# Shaping a nanobody against a GIY-YIG protein

A tryptophan sits on a strand of this bacterial GIY-YIG domain-containing protein, with leucines and an acidic stretch nearby. What should a nanobody offer such a surface? All structures and outcomes here come from computation, and none from experiment.

Target: MGTRQYWTYILVSGSGNAMYIGVTNDLERRIWEHRNGQGSEFARKYRATRLVYAEEYDNPNDAIAREKQLKGWRRERKNELVRTINPEFRDLMPSE

Starting nanobody: QVQLQESGGGLVQAGGSLRLSCAASGRTSSLYSMGWFRQAPGKEREFVATITKSGDLTYYTDSVKGRFTISRDNAKNTVYLQMNSLKPDDTAVYYCAATGRRGVVSAQPENYDYWGQGTQVTVSS

In silico complex, binder last:
Amino acid sequence: MGTRQYWTYILVSGSGNAMYIGVTNDLERRIWEHRNGQGSEFARKYRATRLVYAEEYDNPNDAIAREKQLKGWRRERKNELVRTINPEFRDLMPSE
Amino acid sequence: QVQLQESGGGLVQAGGSLRLSCAASGRTSSLYSMGWFRQAPGKEREFVATITKSGDLTYYTDSVKGRFTISRDNAKNTVYLQMNSLKPDDTAVYYCAATGRRGVVSAQPENYDYWGQGTQVTVSS
Repeated sequence: MGTRQYWTYILVSGSGNAMYIGVTNDLERRIWEHRNGQGSEFARKYRATRLVYAEEYDNPNDAIAREKQLKGWRRERKNELVRTINPEFRDLMPSE
Repeated sequence: QVQLQESGGGLVQAGGSLRLSCAASGRTSSLYSMGWFRQAPGKEREFVATITKSGDLTYYTDSVKGRFTISRDNAKNTVYLQMNSLKPDDTAVYYCAATGRRGVVSAQPENYDYWGQGTQVTVSS
């Protein structure tokens, strides 16, 4: 369906040391904002701009609940989640 | 239950183009990402491209970047692979794959729940 999707997503810094979790209804625009310094203060400060994980939802409340859940996890558990789809932590939305 | 059916394969000269289609039928509303894998004789099945349900995120293996374009028409439950500037190394059986899981972009075949039977693409030099 061409219906609007909601996203829970994970960004990392170039080194992978900083991790940012967010929610959006327009993933491409939101990632562009992060990469152009218009994202959250945290992501901007630590240059967390590499998209390593994202989940689609039909319902914004589900995406928000997932965001809260993931923010409560220890970093190792979040890393394990990323590795289930992206073991090499590749940029899933490369600029080139 | 979901069924995937590929079409559009064939024989083409190097430098040519082909467009593959994959029509999904059945409980297609449960699908999220769809993508393409390929397998050449004697090699492991390899990831080619994937596209999310919304179409907002696409991802390609490096060897096809700039030459192949994945797209999706959800009204027709169909995913496409436009293949330009084809090389003999692109010769393979191309498989359509789909997942009901929310993980967005996966090059990992184990993350795909449904598979088509494959369509042969042969690129002659």

Numbering runs sequentially along each chain, without an antibody scheme. Each design changes the binder and is compared with the best design so far, initially the starting nanobody.

## 1. K53R

Problem: What does K53R, exchanging positive side chains in CDR2, do?

Solution: Predicted binding is about the same, and the starting design stays. Arginine, like lysine, forms a salt bridge with target D58 and a backbone hydrogen bond to target E56. Either seems to serve, although binder V104 loses its backbone bond with target A54.

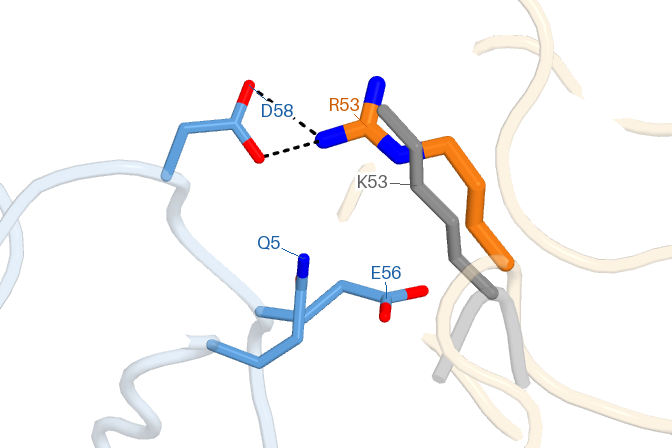
K53R near target Q5, E56 and D58, with the old side chain gray, the new one orange and target residues blue. Dashes in these pictures mark polar contacts in a single prediction; the text counts only contacts that most of the models share.

## 2. D56W+S106F

Problem: How do aromatic rings in CDR2 and CDR3, D56W+S106F, fare?

Solution: The design is predicted to bind more weakly. Where aspartate only grazes the target, tryptophan lies against target W7, L27, L51 and M93, among others. Phenylalanine trades serine's contact with target I85 for N86, R90 and L92. Binder T52, L57 and Y59 each lose a contact, so the rings may be displacing their neighbours.

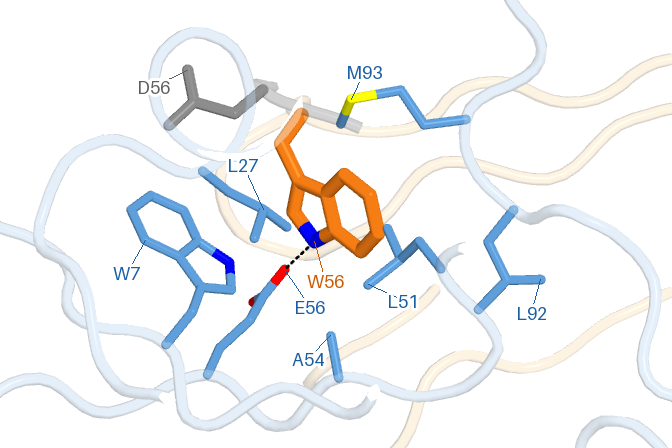
D56W among target W7, L27, L51, E56 and M93.

## 3. L57S+G103M

Problem: What follows from L57S+G103M, shrinking a CDR2 residue and enlarging one in CDR3?

Solution: It is predicted to bind far more weakly, with no reliable placement on the target. Serine gives up the leucine that rests against target L51 and M93, while methionine adds bulk where glycine skims target Y53 and A54. Either could be responsible.

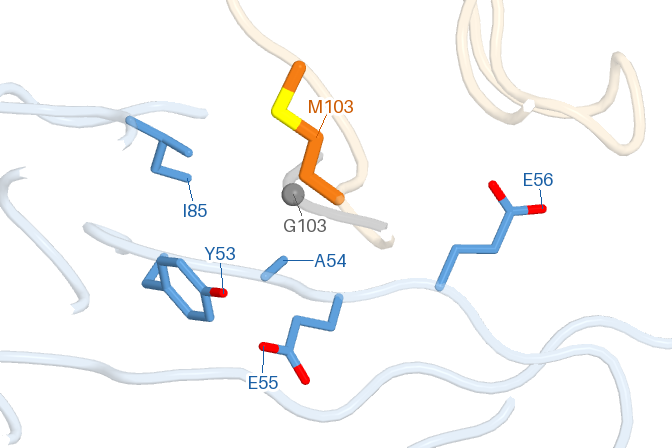
G103M beside target Y53, A54, E55 and E56.

## 4. S106D

Problem: Does a negative charge in CDR3, S106D, matter?

Solution: Expected binding hardly moves, and the change is not kept. Aspartate touches target I85 as serine does, and finds no charged partner.

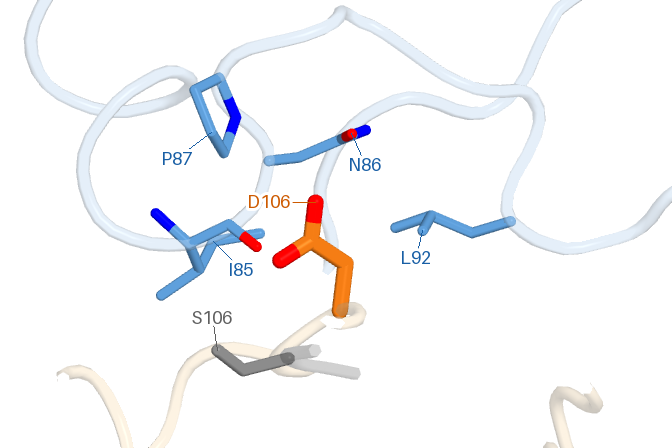
S106D near target I85, N86, P87 and L92.

## 5. S106N

Problem: What about a neutral amide there, S106N?

Solution: Predicted binding is again similar, so serine stays. Asparagine hydrogen-bonds to the backbone of target I85, but binder Q108 leaves target P87 and binder N111 loses its bond to target T84. Gains and losses may cancel.

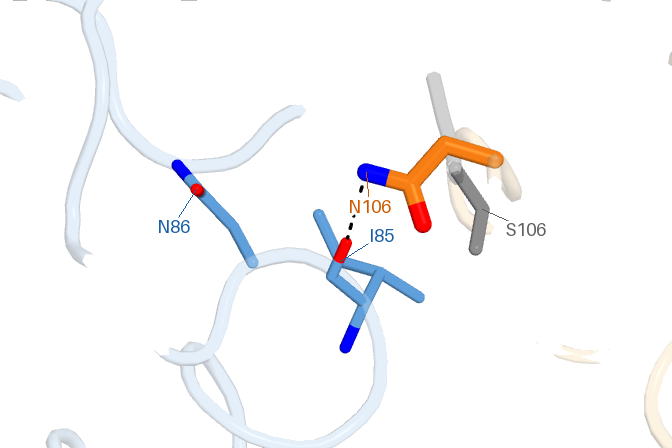
S106N beside target I85 and N86.

## 6. L57M+R102T

Problem: What happens with L57M in CDR2 and R102T in CDR3?

Solution: The pair is predicted to bind much more weakly, and the complex is uncertain. Methionine is hydrophobic like leucine but differently shaped. Threonine is probably too short to replace arginine, which lies against target Y57 and bonds to the backbone of target E56. Their effects cannot be separated.

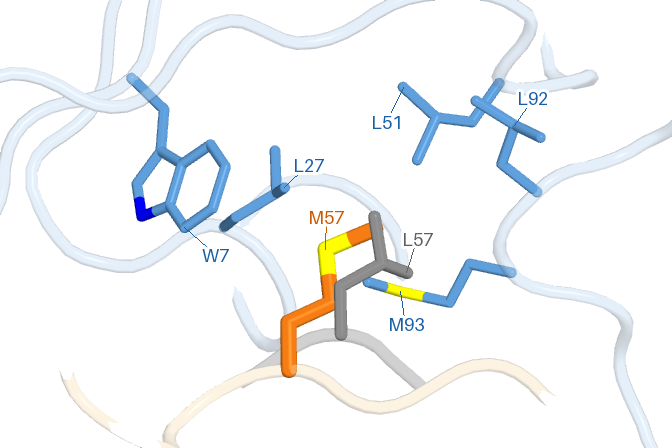
L57M near target W7, L27, L51, L92 and M93.

## 7. T52Y+R102Y

Problem: How does the target receive tyrosines in CDR2 and CDR3, T52Y+R102Y?

Solution: This design is expected to bind far more weakly, without a dependable binding position. Threonine already touches target W7 and E56, so a ring may not fit. Losing arginine's reach toward target Y57 could also contribute.

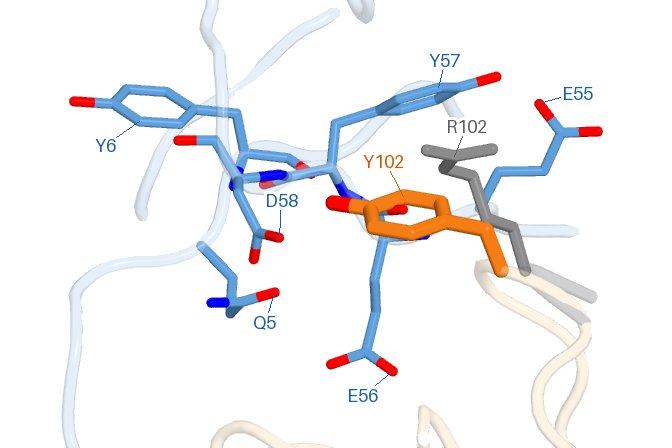
R102Y, with the variant laid onto the earlier design's pose, near target E55, E56, Y57 and D58.

## 8. S54N

Problem: What does S54N, a modest enlargement in CDR2, bring?

Solution: It alone is predicted to make the nanobody bind much more weakly, leaving its placement unresolved. Serine nestles against target Q5 and bonds through its backbone to target E56. That close approach may leave little room for an amide.

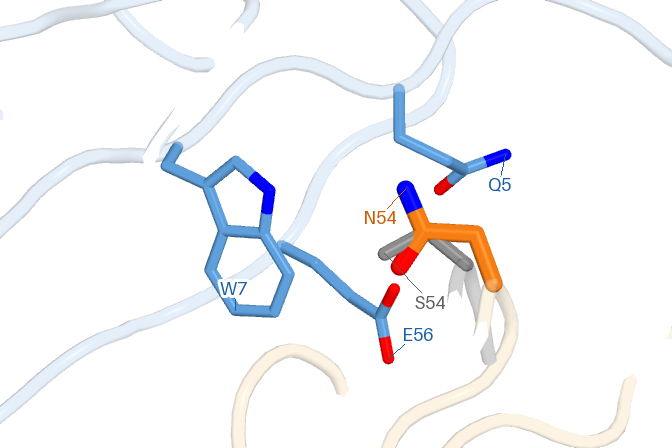
S54N near target Q5, W7 and E56.

## 9. T52S

Problem: What is the effect of removing a methyl group from CDR2 with T52S?

Solution: The nanobody is predicted to bind more tightly, and T52S is carried forward. Serine keeps threonine's contact with target W7 but leaves E56, and binder L57 now reaches target W7 too. The smaller residue plausibly lets the loop settle around the tryptophan.

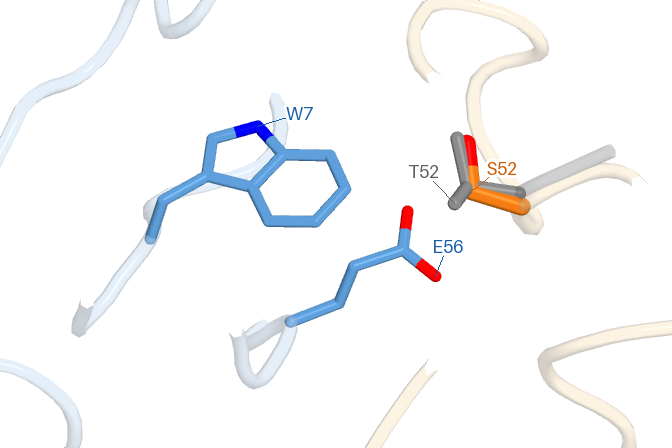
T52S beside target W7 and E56.

## 10. K53R+D56G

Problem: How does CDR2 respond to K53R+D56G?

Solution: It is predicted to bind more tightly, and both changes stay. Arginine preserves lysine's bonds with target E56 and D58. Glycine, like aspartate, only brushes target W7. Since K53R makes little difference in design 1, removing an acid near an acidic surface may be the benefit, but D56G is never tested alone.

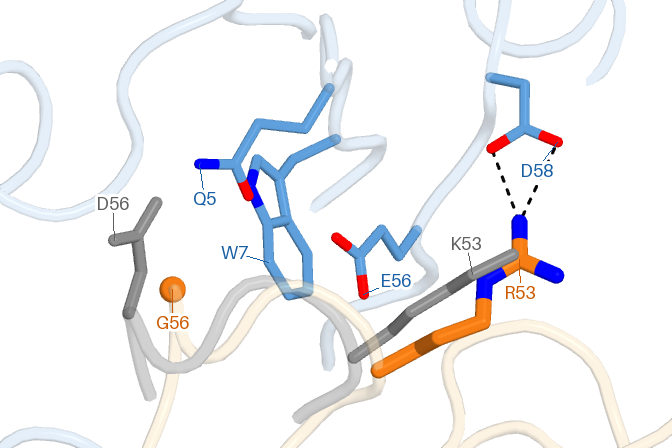
K53R and D56G near target Q5, W7, E56 and D58.

## 11. V104A

Problem: What comes of trimming a hydrophobic CDR3 residue with V104A?

Solution: This design is predicted to bind far more tightly and becomes the best design so far. By this stage valine only skims target A54 and I85, whereas alanine makes a backbone-to-backbone hydrogen bond with A54. Less bulk probably lets CDR3 approach the strand. Binder L57 also gains target L51, while binder S52 leaves target W7.

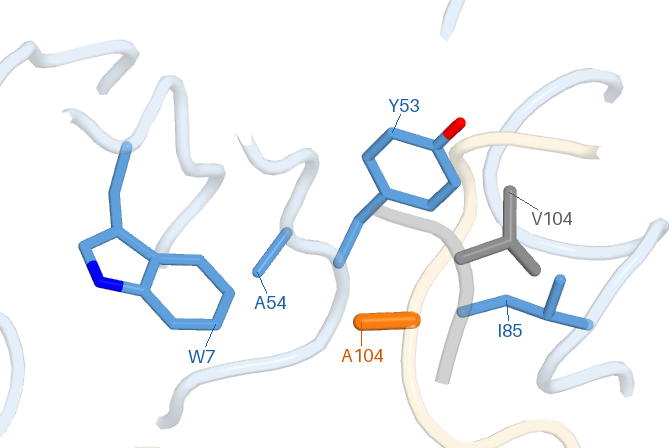
V104A near target W7, Y53, A54 and I85.

## 12. S33P

Problem: What does a proline in CDR1, S33P, do?

Solution: It is predicted to bind far more weakly. Neither serine nor proline steadily touches the target, so direct contacts do not explain this. Proline restricts the backbone and may disturb neighbouring loops; binder R102 does lose its bond to the backbone of target E56.

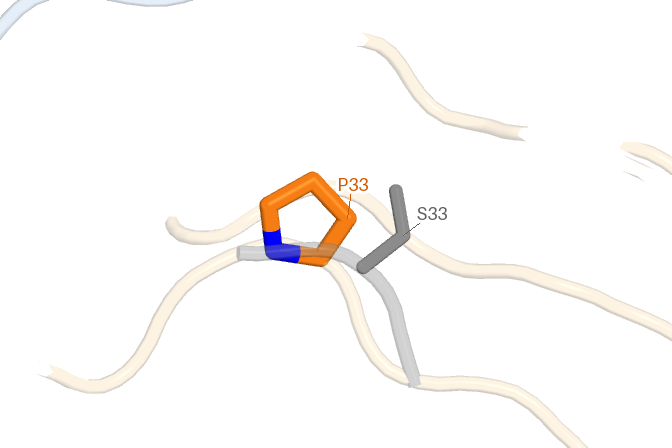
S33P, with no target residue close enough to be drawn.

## 13. Y32N+A107T

Problem: How do Y32N in CDR1 and A107T in CDR3 fare together?

Solution: They are predicted to make the nanobody bind more tightly, and both are kept. Asparagine gives up tyrosine's faint contact with target E56. Where alanine grazes target I85, threonine bonds to its backbone through both main chain and side chain. Binder R102 also shifts its hydrogen bond to target Y57. Threonine's anchoring is a plausible reason, though neither change is isolated.

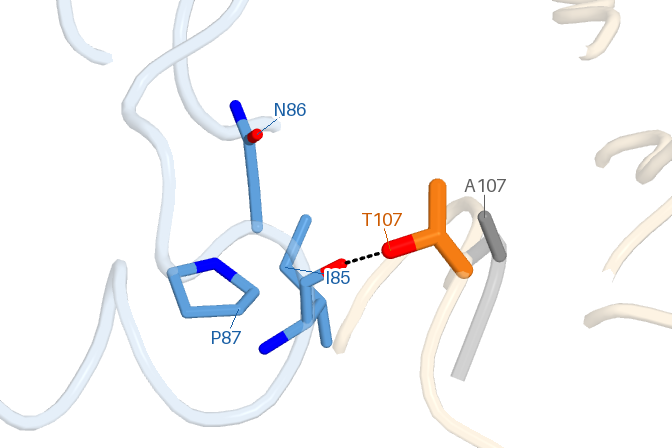
A107T beside target I85, N86 and P87.

## 14. S54I+Y59E

Problem: What results from S54I+Y59E, adding a branched side chain and an acid to CDR2?

Solution: The design is predicted to bind much more weakly. Isoleucine keeps the backbone bond to target E56 but loses serine's side-chain bond. Glutamate forms a salt bridge with target R90, yet abandons tyrosine's contact with target P94, and binder K65 comes near the like-charged R90. The bridge apparently cannot offset these costs.

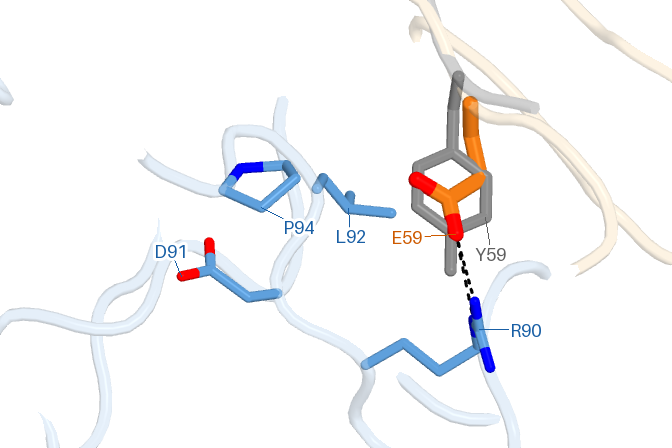
Y59E near target R90, D91, L92 and P94.

## 15. L57S+S106I

Problem: Suppose CDR2 loses a hydrophobic residue and CDR3 gains one: how does L57S+S106I do?

Solution: It is expected to bind far more weakly, and no trustworthy complex emerges. Serine cannot fill leucine's place against target W7, L27 and L51. Design 3 shares L57S, which casts suspicion on it, but isoleucine could also crowd target I85.

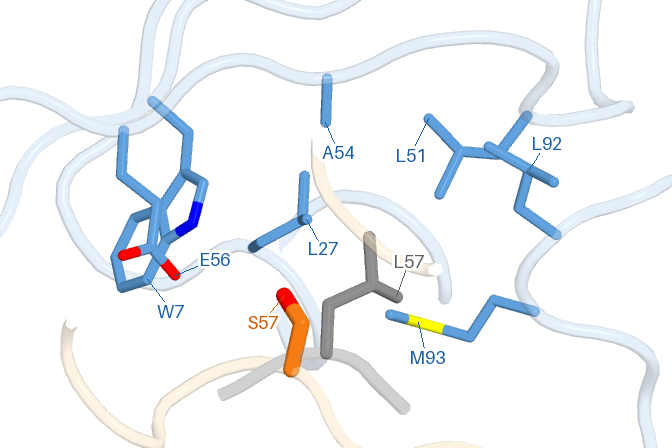
L57S among target W7, L27, L51, L92 and M93.

## 16. G103N+T107K

Problem: What do larger polar residues in CDR3, G103N+T107K, contribute?

Solution: The pair is predicted to bind more weakly. Asparagine adds bonds to the backbone of target E56 that glycine lacks. Lysine forms a salt bridge with target E88, but sits near positive target R90 and loses threonine's side-chain bond to target I85. Repulsion and lost anchoring may outweigh the additions.

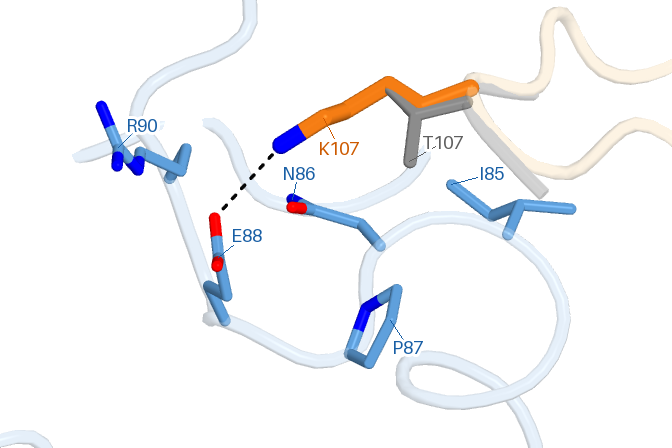
T107K near target I85, E88 and R90.

## 17. L57I+Q108E

Problem: What of L57I in CDR2 and Q108E in CDR3, both preserving size?

Solution: Predicted binding is essentially level, and neither is kept. Isoleucine holds target W7 and L27, though not L51, while glutamate lies against target I85 and P87 as glutamine does. Similar shapes seem tolerated.

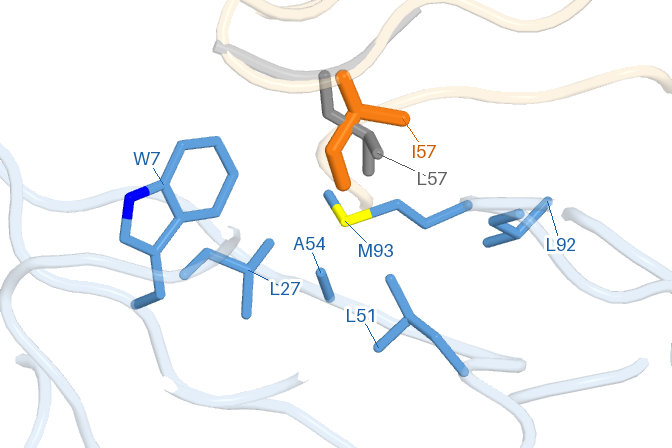
L57I near target W7, L27 and L51.

## 18. R53Q+L57E

Problem: What happens when CDR2 becomes more negative through R53Q+L57E?

Solution: It is predicted to bind far more weakly, with no convincing placement. Glutamine cannot form arginine's salt bridge with target D58, and glutamate brings charge to leucine's hydrophobic site. Both are plausible causes.

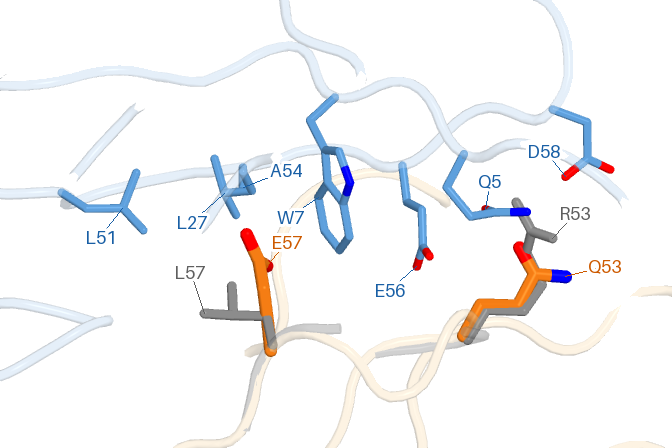
L57E and R53Q, with the variant laid onto the earlier design's pose, near target W7, L27, L51 and D58.

## What the target wants

The best overall is design 13, carrying Y32N+T52S+K53R+D56G+V104A+A107T. It is predicted to bind far more tightly than the start, with a confidently modelled interface.

Final nanobody: QVQLQESGGGLVQAGGSLRLSCAASGRTSSLNSMGWFRQAPGKEREFVATISRSGGLTYYTDSVKGRFTISRDNAKNTVYLQMNSLKPDDTAVYYCAATGRRGAVSTQPENYDYWGQGTQVTVSS

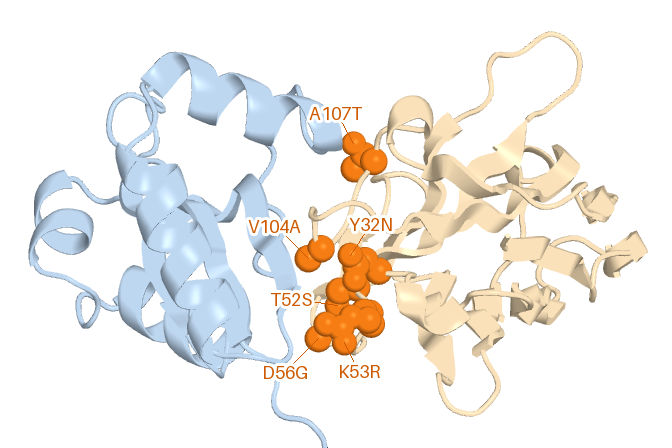
The final complex, target pale blue and binder pale orange, with side chains that differ from the start as orange spheres.

In CDR2, the predictions favor serine at 52 beside target W7, a positive residue at 53 for target D58, and serine at 54 against target Q5 and E56. They favor leucine or isoleucine at 57 for the hydrophobic patch around target W7 and L27, and tyrosine at 59 across target R90, L92 and P94.

In CDR3, they favor keeping arginine at 102 near target Y57, alanine at 104 for backbone pairing with target A54, and threonine at 107 against the backbone of target I85. Position 106 tolerates small polar residues.

The predictions discourage proline at binder position 33 and enlargement at 54. Less certainly, because those changes come in pairs, they discourage polar residues at 57 and added bulk at 52, 56, 103 and 106. Overall, they favor small side chains that let backbones meet over large ones that merely add contacts.